The target was non-specific lipid-transfer protein 2 from kiwifruit, Actinidia deliciosa. Its site was a mostly helical surface near the N-terminus, bordered by a later helix and the adjoining loop.

Target sequence: TVSCGQVDTALTPCLTYLTKGGTPSTQCCSGVRSLKSMTGTKVPDRQAACNCLKQAAARYQGIKDAAAALSQKCGVQLSVPISRSTDCSKIS

Starting minibinder, 90 residues: SRDALIRAFMTTIFEAVDLVKAKAKESPKVRRIKRRLRELIAAGKAAIAEAEAEEAQSGGFTEDKKIKLNALRENKAFSEDLLRQLNALN

The two are predicted to dock like this:
């Protein structure tokens, strides 16, 4: 099952973007692609990742909407959003 | 574990970022965050040294180990910079 340590490891290259804005680095976007891979196979993995991403998004309040825009800026379609407001119990 | 250390780094880094952006003056909260950053930096230094020693003896890293080692390095560096910034505010 996906752990929050795995989620945080994947997002570490995004620290500069998440704290200062701008354009996500190549390494940051590779991390986002790793998140997609973690969430692409099983419902329990998607639900676990959802809870972890919800916790992560709560931490990233310093730059409004930076975390929410990350998948779009990287061109990665995530089935589980990086958002505090996601209802993880409804992820299928 | 290295995963737990990375989680702790990420949590504390964003708490410290909030304090830097607020230009927070010295307080019990600021002192706790500085202490936590120092503890994490020391733990990160030890974990990085351990991982590098393992690589030198084994002659290679798996991709997973490379990713985690780089995450530890980046979290440590970010924490060091934040600690410097917090110290400069006071």
């Amino acid at each position: 099952t996906v752990s929050c340590g795995q989620v945080d490891t994947a997002l570490t290259p995004c620290l500069t973007y998440l704290t200062k804005g701008g354009t996500p680095s190549t390494q940051c976007c590779s991390g986002v692609r790793s998140l997609k891979s973690m969430t692409g196979t099983k419902v329990p993995d998607r639900q676990a990742a959802c809870n972890c991403l919800k916790q992560a998004a709560a931490r990233y309040q310093g730059i409004k909407d930076a975390a929410a825009a990350l998948s779009q800026k990287c061109g990665v379609q995530l089935s589980v959003p990086i958002s505090r407001s996601t209802d993880c119990s409804k992820i299928s | 574990s290295r995963d737990a250390l990375i989680r702790a780094f990420m949590t504390t880094i964003f708490e410290a970022v909030d304090l830097v952006k607020a230009k927070a003056k010295e307080s019990p909260k600021v002192r706790r965050i500085k202490r936590r950053l120092r503890e994490l930096i020391a733990a990160g230094k030890a974990a990085i040294a351990e991982a590098e020693a393992e690589e030198a003896q084994s002659g290679g890293f798996t991709e997973d180990k490379k990713i985690k080692l780089n995450a530890l390095r980046e979290n440590k560096a970010f924490s060091e910079d934040l600690l410097r910034q917090l110290n400069a505010l006071n």

All structures were predicted, and every outcome was computed from them rather than measured.

At the start, binder helix 1 ran from target Gly5 and Asp8 to a patch around target Leu15, Leu18 and Tyr60. Binder helix 3 lay along target Thr9, Thr12 and Thr16. Each trial mutated the reference, meaning the best binder so far, and mutations were carried forward only when the reference changed.

## Trial 1: Position 26

Mutating glutamate 26 to asparagine gave a predicted loss. Neither side chain at this binder loop position held a contact with the target. Binder Arg7 stopped packing against target Gly5 and Asp8, but the contacts did not explain how a loop mutation would cause that.

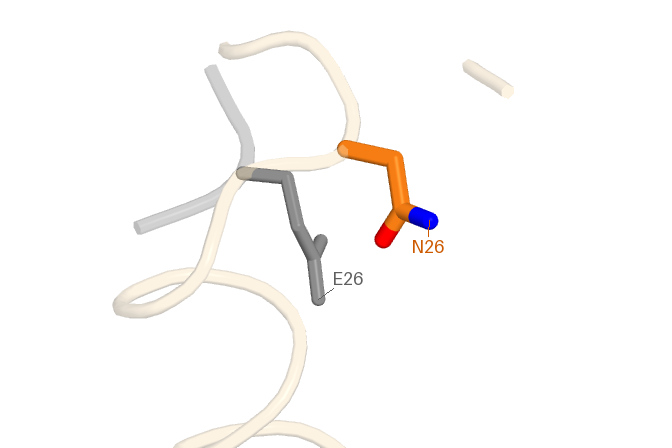
Glutamate 26 to asparagine, with the old side chain gray and the new one orange; target residues, blue elsewhere, are too distant to appear. In every panel, a dashed line is a polar contact in that particular model; the text follows the consensus of the predictions, so the two can differ.

## Trial 2: Positions 7, 64 and 74

Arginine 7 to serine, aspartate 64 to tyrosine and glutamate 74 to isoleucine left the prediction about the same. Binder Ser7 replaced the salt bridge to target Asp8 with a hydrogen bond, while binder Ile74 added packing against target Pro13. The tyrosine found no steady partner. Small gains and losses may have cancelled.

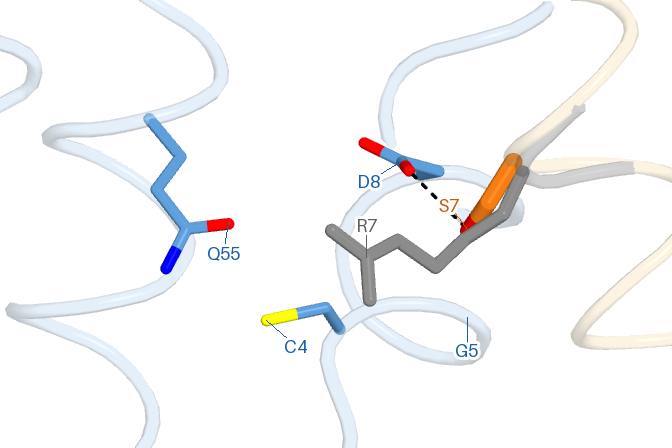
Arginine 7 to serine, beside target Cys4, Gly5, Asp8 and Gln55.

## Trial 3: Positions 14, 17 and 71

With phenylalanine 14 to aspartate, valine 17 to histidine and alanine 71 to leucine, the design was far less likely to bind, by the model. It could not be placed reliably on the target. Binder Phe14 had covered target Leu15, Leu18, Thr19, Arg59 and Tyr60, a largely nonpolar surface where a carboxylate would probably be costly to bury. The two bulkier replacements may also have crowded the interface.

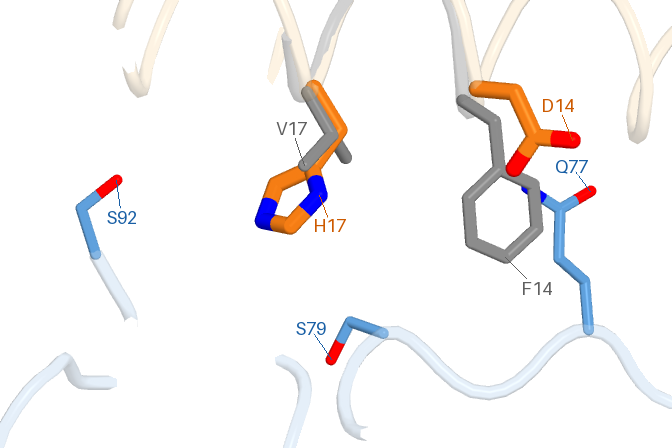
Phenylalanine 14 to aspartate and valine 17 to histidine, with the old binder overlaid on the new pose near target Gln77, Ser79 and Ser92.

## Trial 4: Positions 7, 8 and 42

Arginine 7 to aspartate, alanine 8 to lysine and alanine 42 to arginine were disfavored by the calculation. Binder Asp7 formed a salt bridge with target Arg59 but sat close to target Asp8, the original arginine's partner. Repulsion between the acids was a plausible cause, since the other two positions stayed off the interface.

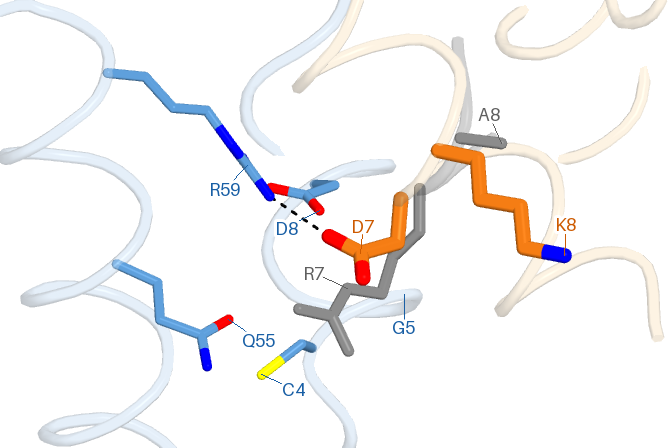
Arginine 7 to aspartate and alanine 8 to lysine, with target Asp8, Gln55 and Arg59.

## Trial 5: Positions 18, 21 and 64

Aspartate 18 to glycine, lysine 21 to asparagine and aspartate 64 to tyrosine strengthened the modelled interaction, and this design became the reference. Binder Gly18 and Asn21 grazed target Ile63, and the lysine's hydrogen bond to the backbone of target Thr19 disappeared. Binder Tyr64 brushed target Gly5, Gln6 and Thr9. Such faint contacts did not explain the gain or single out a mutation.

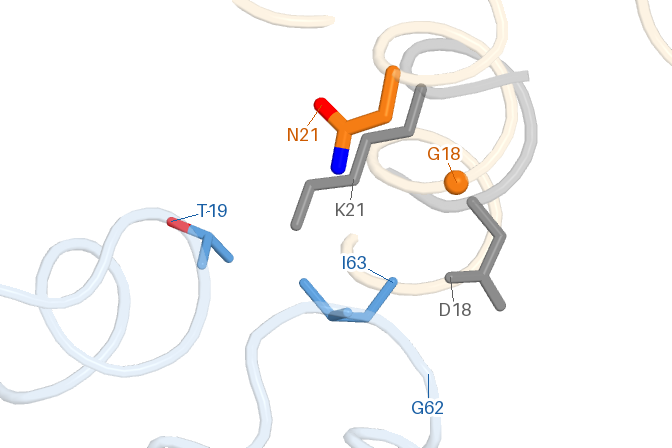
Lysine 21 to asparagine and aspartate 18 to glycine, near target Thr19, Gly62 and Ile63.

## Trial 6: Positions 18, 21 and 64

Glycine 18 to valine, asparagine 21 to methionine and tyrosine 64 to threonine made little predicted difference. Both new hydrophobic side chains settled against target Ile63, whereas the threonine lost the tyrosine's light contacts. One end of the interface may have gained what the other gave up.

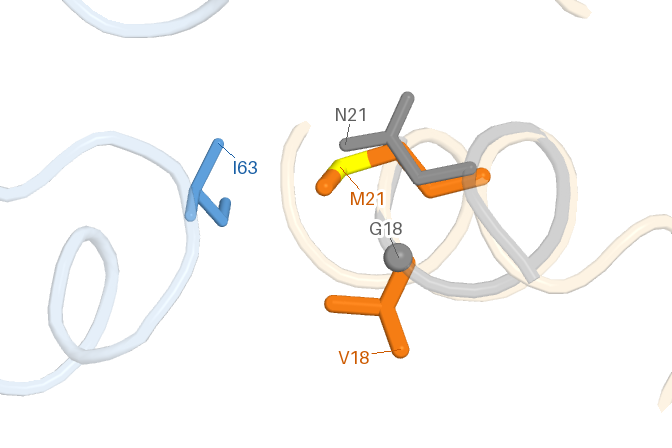
Glycine 18 to valine and asparagine 21 to methionine, beside target Ile63.

## Trial 7: Position 68

Changing lysine 68 to glutamine weakened the modelled interaction. Both side chains only skimmed target Thr9, so there was no local explanation. On helix 1, however, binder Arg7 lost its salt bridge to target Asp8 and some packing, which may have mattered.

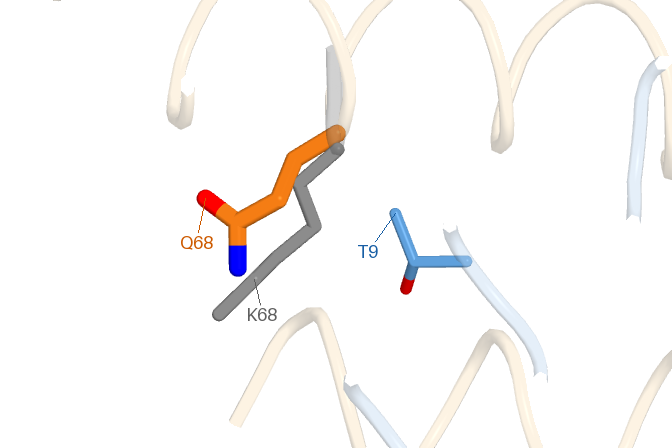
Lysine 68 to glutamine, beside target Thr9.

## Trial 8: Positions 26, 67 and 74

Glutamate 26 to aspartate, isoleucine 67 to methionine and glutamate 74 to isoleucine were roughly neutral in the calculation. The methionine reached target Ala10 and the new isoleucine reached target Pro13, while the loop aspartate stayed clear. Against this added packing on helix 3, binder Met10 lost touch with target Leu11.

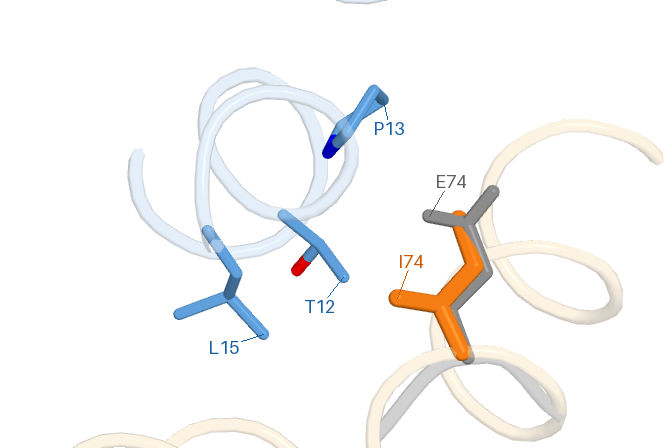
Glutamate 74 to isoleucine, with target Thr12, Pro13 and Leu15.

## Trial 9: Positions 7, 67 and 68

Arginine 7 to serine, isoleucine 67 to methionine and lysine 68 to glutamine gave a slight predicted gain, and all three entered the reference. Binder Ser7 hydrogen-bonded to target Asp8 without placing a positive charge near target Arg59. Binder Met67 lay across target Thr9, Ala10 and Ser34, where isoleucine had made only glancing contact. The glutamine, disfavored alone, was perhaps tolerated because there was no longer an arginine salt bridge to disturb.

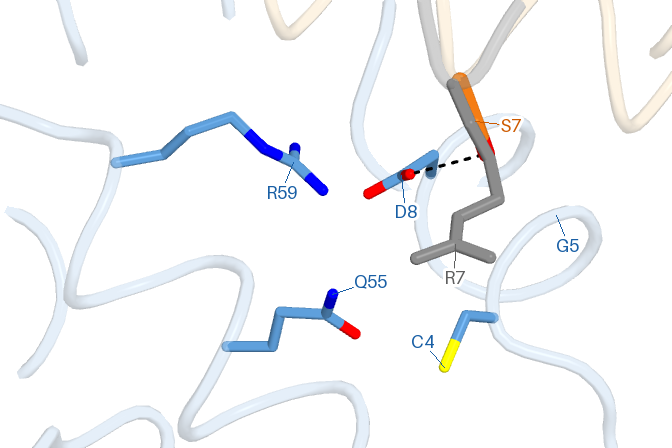
Arginine 7 to serine, with target Gly5, Asp8, Gln55 and Arg59.

## Trial 10: Positions 10, 71 and 78

Methionine 10 to asparagine, alanine 71 to glutamine and phenylalanine 78 to threonine produced a large predicted loss, leaving the binder's position uncertain. The methionine and phenylalanine had both packed against target Leu15, and the alanine had fitted against target Thr9 and Thr12. The polar replacements probably stripped hydrophobic cover from the middle of the site.

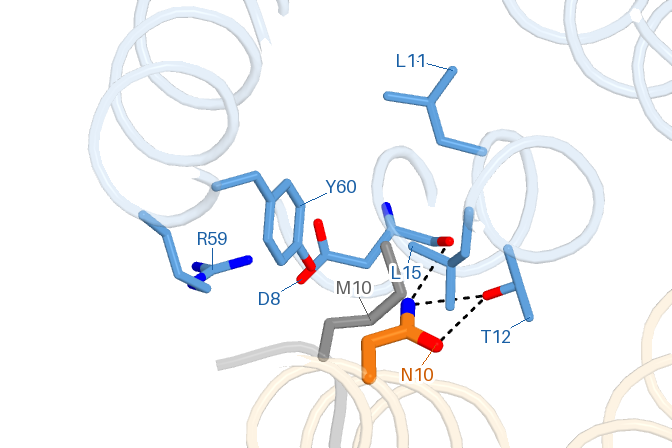
Methionine 10 to asparagine, with target Asp8, Leu11, Thr12 and Leu15.

## Trial 11: Positions 10, 71 and 78

Methionine 10 to glutamate, alanine 71 to glutamine and phenylalanine 78 to isoleucine were strongly disfavored by the calculation. Again no dependable arrangement emerged, so keeping binder position 78 hydrophobic was not enough. An acid near target Asp8 and Leu15 could have been responsible, as could the larger glutamine shared with the previous trial.

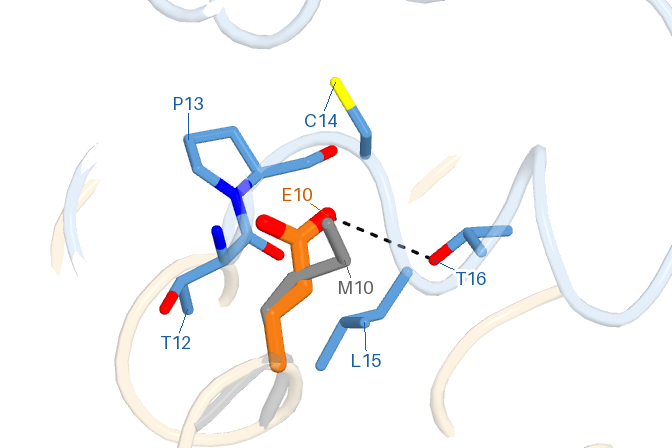
Methionine 10 to glutamate, with the old binder overlaid on the new pose near target Thr12, Pro13, Leu15 and Thr16.

## Trial 12: Positions 18, 29 and 68

After glycine 18 to aspartate, lysine 29 to glutamate and glutamine 68 to methionine, the modelled interaction was about as strong as before. The aspartate just reached target Gly62, the glutamate made no contact, and the methionine skimmed target Thr9 as glutamine had. The restored aspartate's apparent harmlessness suggested that its removal alone had not driven trial 5.

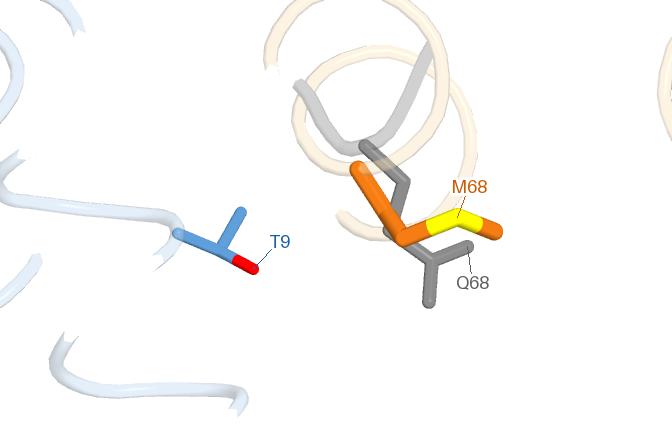
Glutamine 68 to methionine, beside target Thr9.

## Trial 13: Positions 11, 68 and 74

Threonine 11 to methionine, glutamine 68 to histidine and glutamate 74 to histidine brought no clear predicted change. The methionine traded a hydrogen bond with target Arg59 for packing, and the histidines added packing on target Thr9 and Pro13. Binder Phe78 meanwhile withdrew from target Thr16 and Thr19, possibly offsetting those additions.

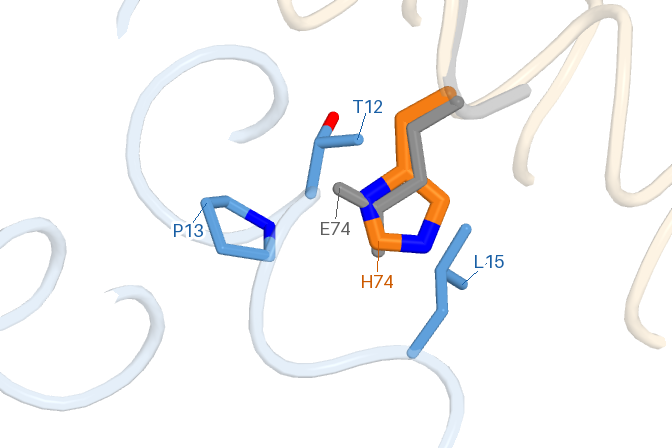
Glutamate 74 to histidine, with target Thr12, Pro13 and Leu15.

## Trial 14: Position 74

Glutamate 74 to isoleucine on its own left the design about as likely to bind, by the model. The isoleucine kept contact with target Thr12 and added target Pro13, but binder Met67 and Ala71 came away from target Thr9. Packing along helix 3 seemed merely redistributed.

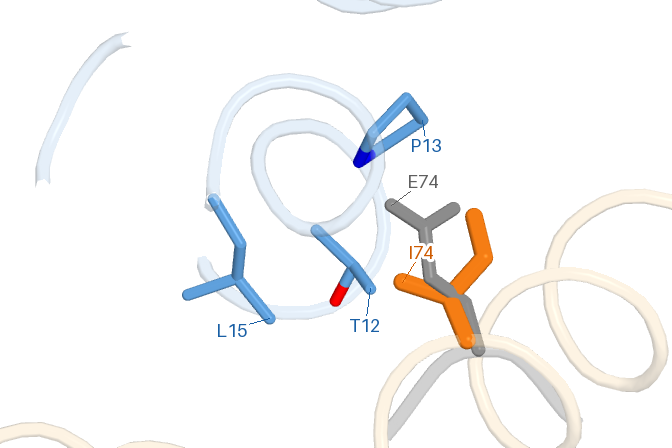
Glutamate 74 to isoleucine, beside target Thr12, Pro13 and Leu15.

## Trial 15: Positions 3, 11 and 15

Aspartate 3 to glutamate, threonine 11 to proline and glutamate 15 to lysine led to a predicted loss. The longer acid hydrogen-bonded to target Ser3 instead of Thr9, the proline could only pack against target Arg59, and the lysine had no partner. Binder Met10 and Ile13 both left target Leu15, suggesting that helix 1 had shifted.

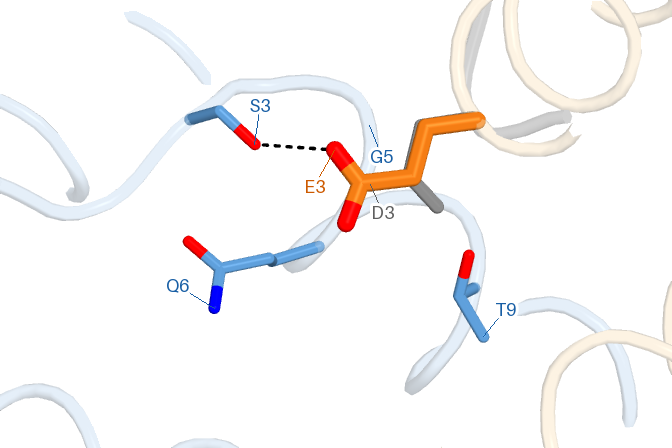
Aspartate 3 to glutamate, with target Ser3, Gly5, Gln6 and Thr9.

## Trial 16: Positions 18, 30 and 74

Glycine 18 to aspartate, valine 30 to threonine and glutamate 74 to isoleucine were neither favored nor disfavored by the calculation. The first two positions had no lasting target contact before or after. The isoleucine again reached target Pro13 without evident benefit.

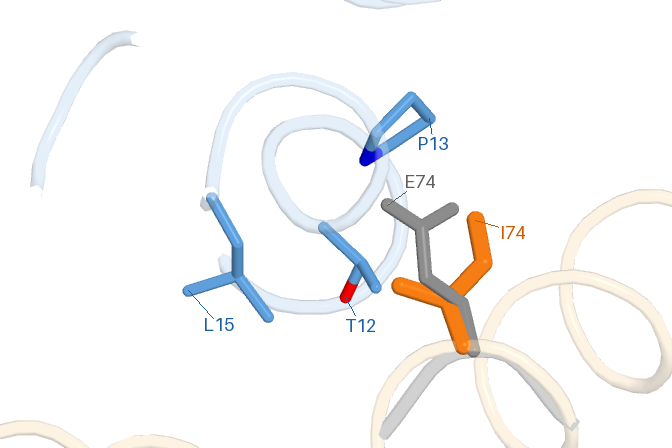
Glutamate 74 to isoleucine, near target Thr12, Pro13 and Leu15.

## Trial 17: Positions 11, 15 and 74

Threonine 11 to proline, glutamate 15 to lysine and glutamate 74 to isoleucine hardly moved the prediction. The proline rested on target Arg59 and the isoleucine on target Thr12 and Pro13, while binder Phe14 lost some packing. Proline usually strains a helix, yet here it was tolerated alongside the lysine, so the loss in trial 15 could not simply be assigned to it.

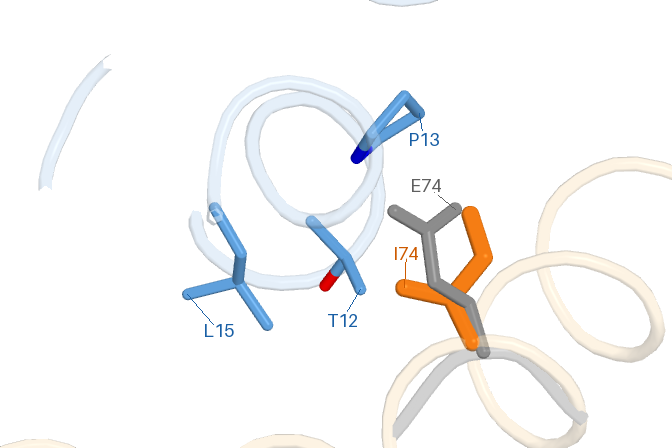
Glutamate 74 to isoleucine, alongside target Thr12, Pro13 and Leu15.

## Trial 18: Positions 7, 14 and 67

Serine 7 to glutamate, phenylalanine 14 to arginine and methionine 67 to threonine made the modelled interaction much weaker. Binder Arg14 hydrogen-bonded to the backbone of target Arg59 and Gln61 but abandoned target Leu15, Leu18 and Thr19. The glutamate brought a like charge near target Asp8, and the threonine retained only target Thr9. The new hydrogen bonds apparently could not repay the repulsion and lost packing.

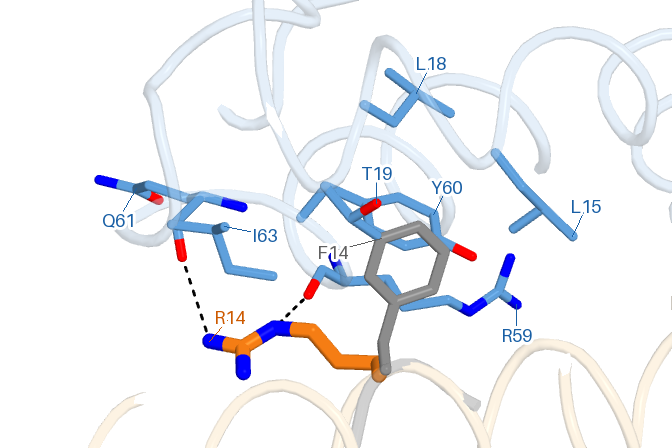
Phenylalanine 14 to arginine, with target Leu15, Leu18, Arg59, Tyr60 and Gln61.

## Trial 19: Position 18

Glycine 18 to leucine was favored by the calculation and became part of the reference. Where glycine had held no steady contact, the leucine packed against target Ile63, and neighbouring binder Val17 joined it. It probably extended the hydrophobic interface onto the target loop, and may also have steadied helix 1. Valine had reached the same partner in trial 6 without a net gain, but alongside two other mutations.

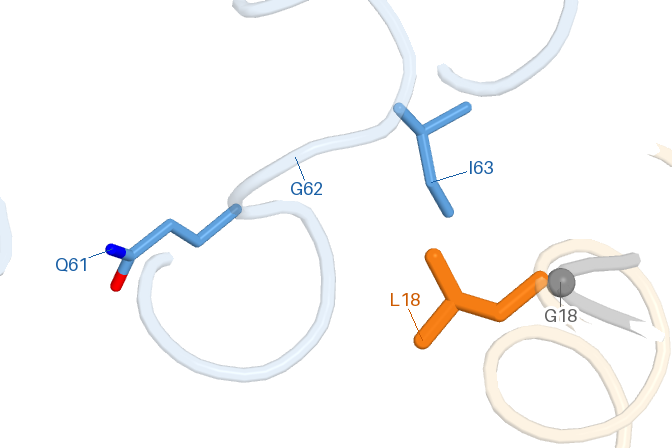
Glycine 18 to leucine, beside target Gln61, Gly62 and Ile63.

## The resulting design

The design from trial 19 was the best overall, and far more likely to bind than the start, by the model. It carried Ser7, Leu18, Asn21, Tyr64, Met67 and Gln68 as its mutations.

Final sequence: SRDALISAFMTTIFEAVLLVNAKAKESPKVRRIKRRLRELIAAGKAAIAEAEAEEAQSGGFTEYKKMQLNALRENKAFSEDLLRQLNALN

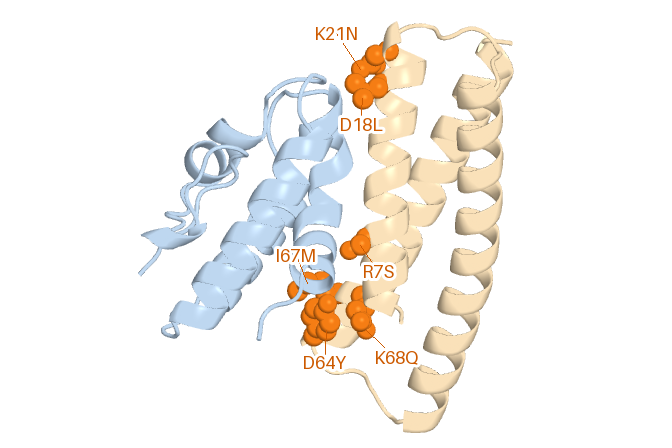
The whole final complex, with the target pale blue, the binder pale orange and side chains that differ from the start as orange spheres.

## What the predictions favored

The predictions favored a hydrophobic centre, with binder Met10, Ile13, Phe14 and Phe78 around target Leu15, and a small Ala71 on the binder against target Thr9 and Thr12. Support for this centre came from contacts and combined mutations. The only gain isolated to one mutation came from leucine at binder position 18, against target Ile63.

Around the centre, the preferred design offered a small neutral hydrogen-bonding residue, Ser7, to target Asp8. Binder Thr11 and Asn75 hydrogen-bonded to target Arg59 and Thr12 respectively, and the larger side chains of binder Tyr64 and Met67 covered target Gln6, Thr9 and Ala10. Extra packing from binder position 74 brought no clear benefit.

The combinations to avoid, by the model, were those that put charged or polar residues at binder positions 10 or 14, enlarged position 71, removed the aromatic ring at position 78, or set an acid at position 7 beside target Asp8.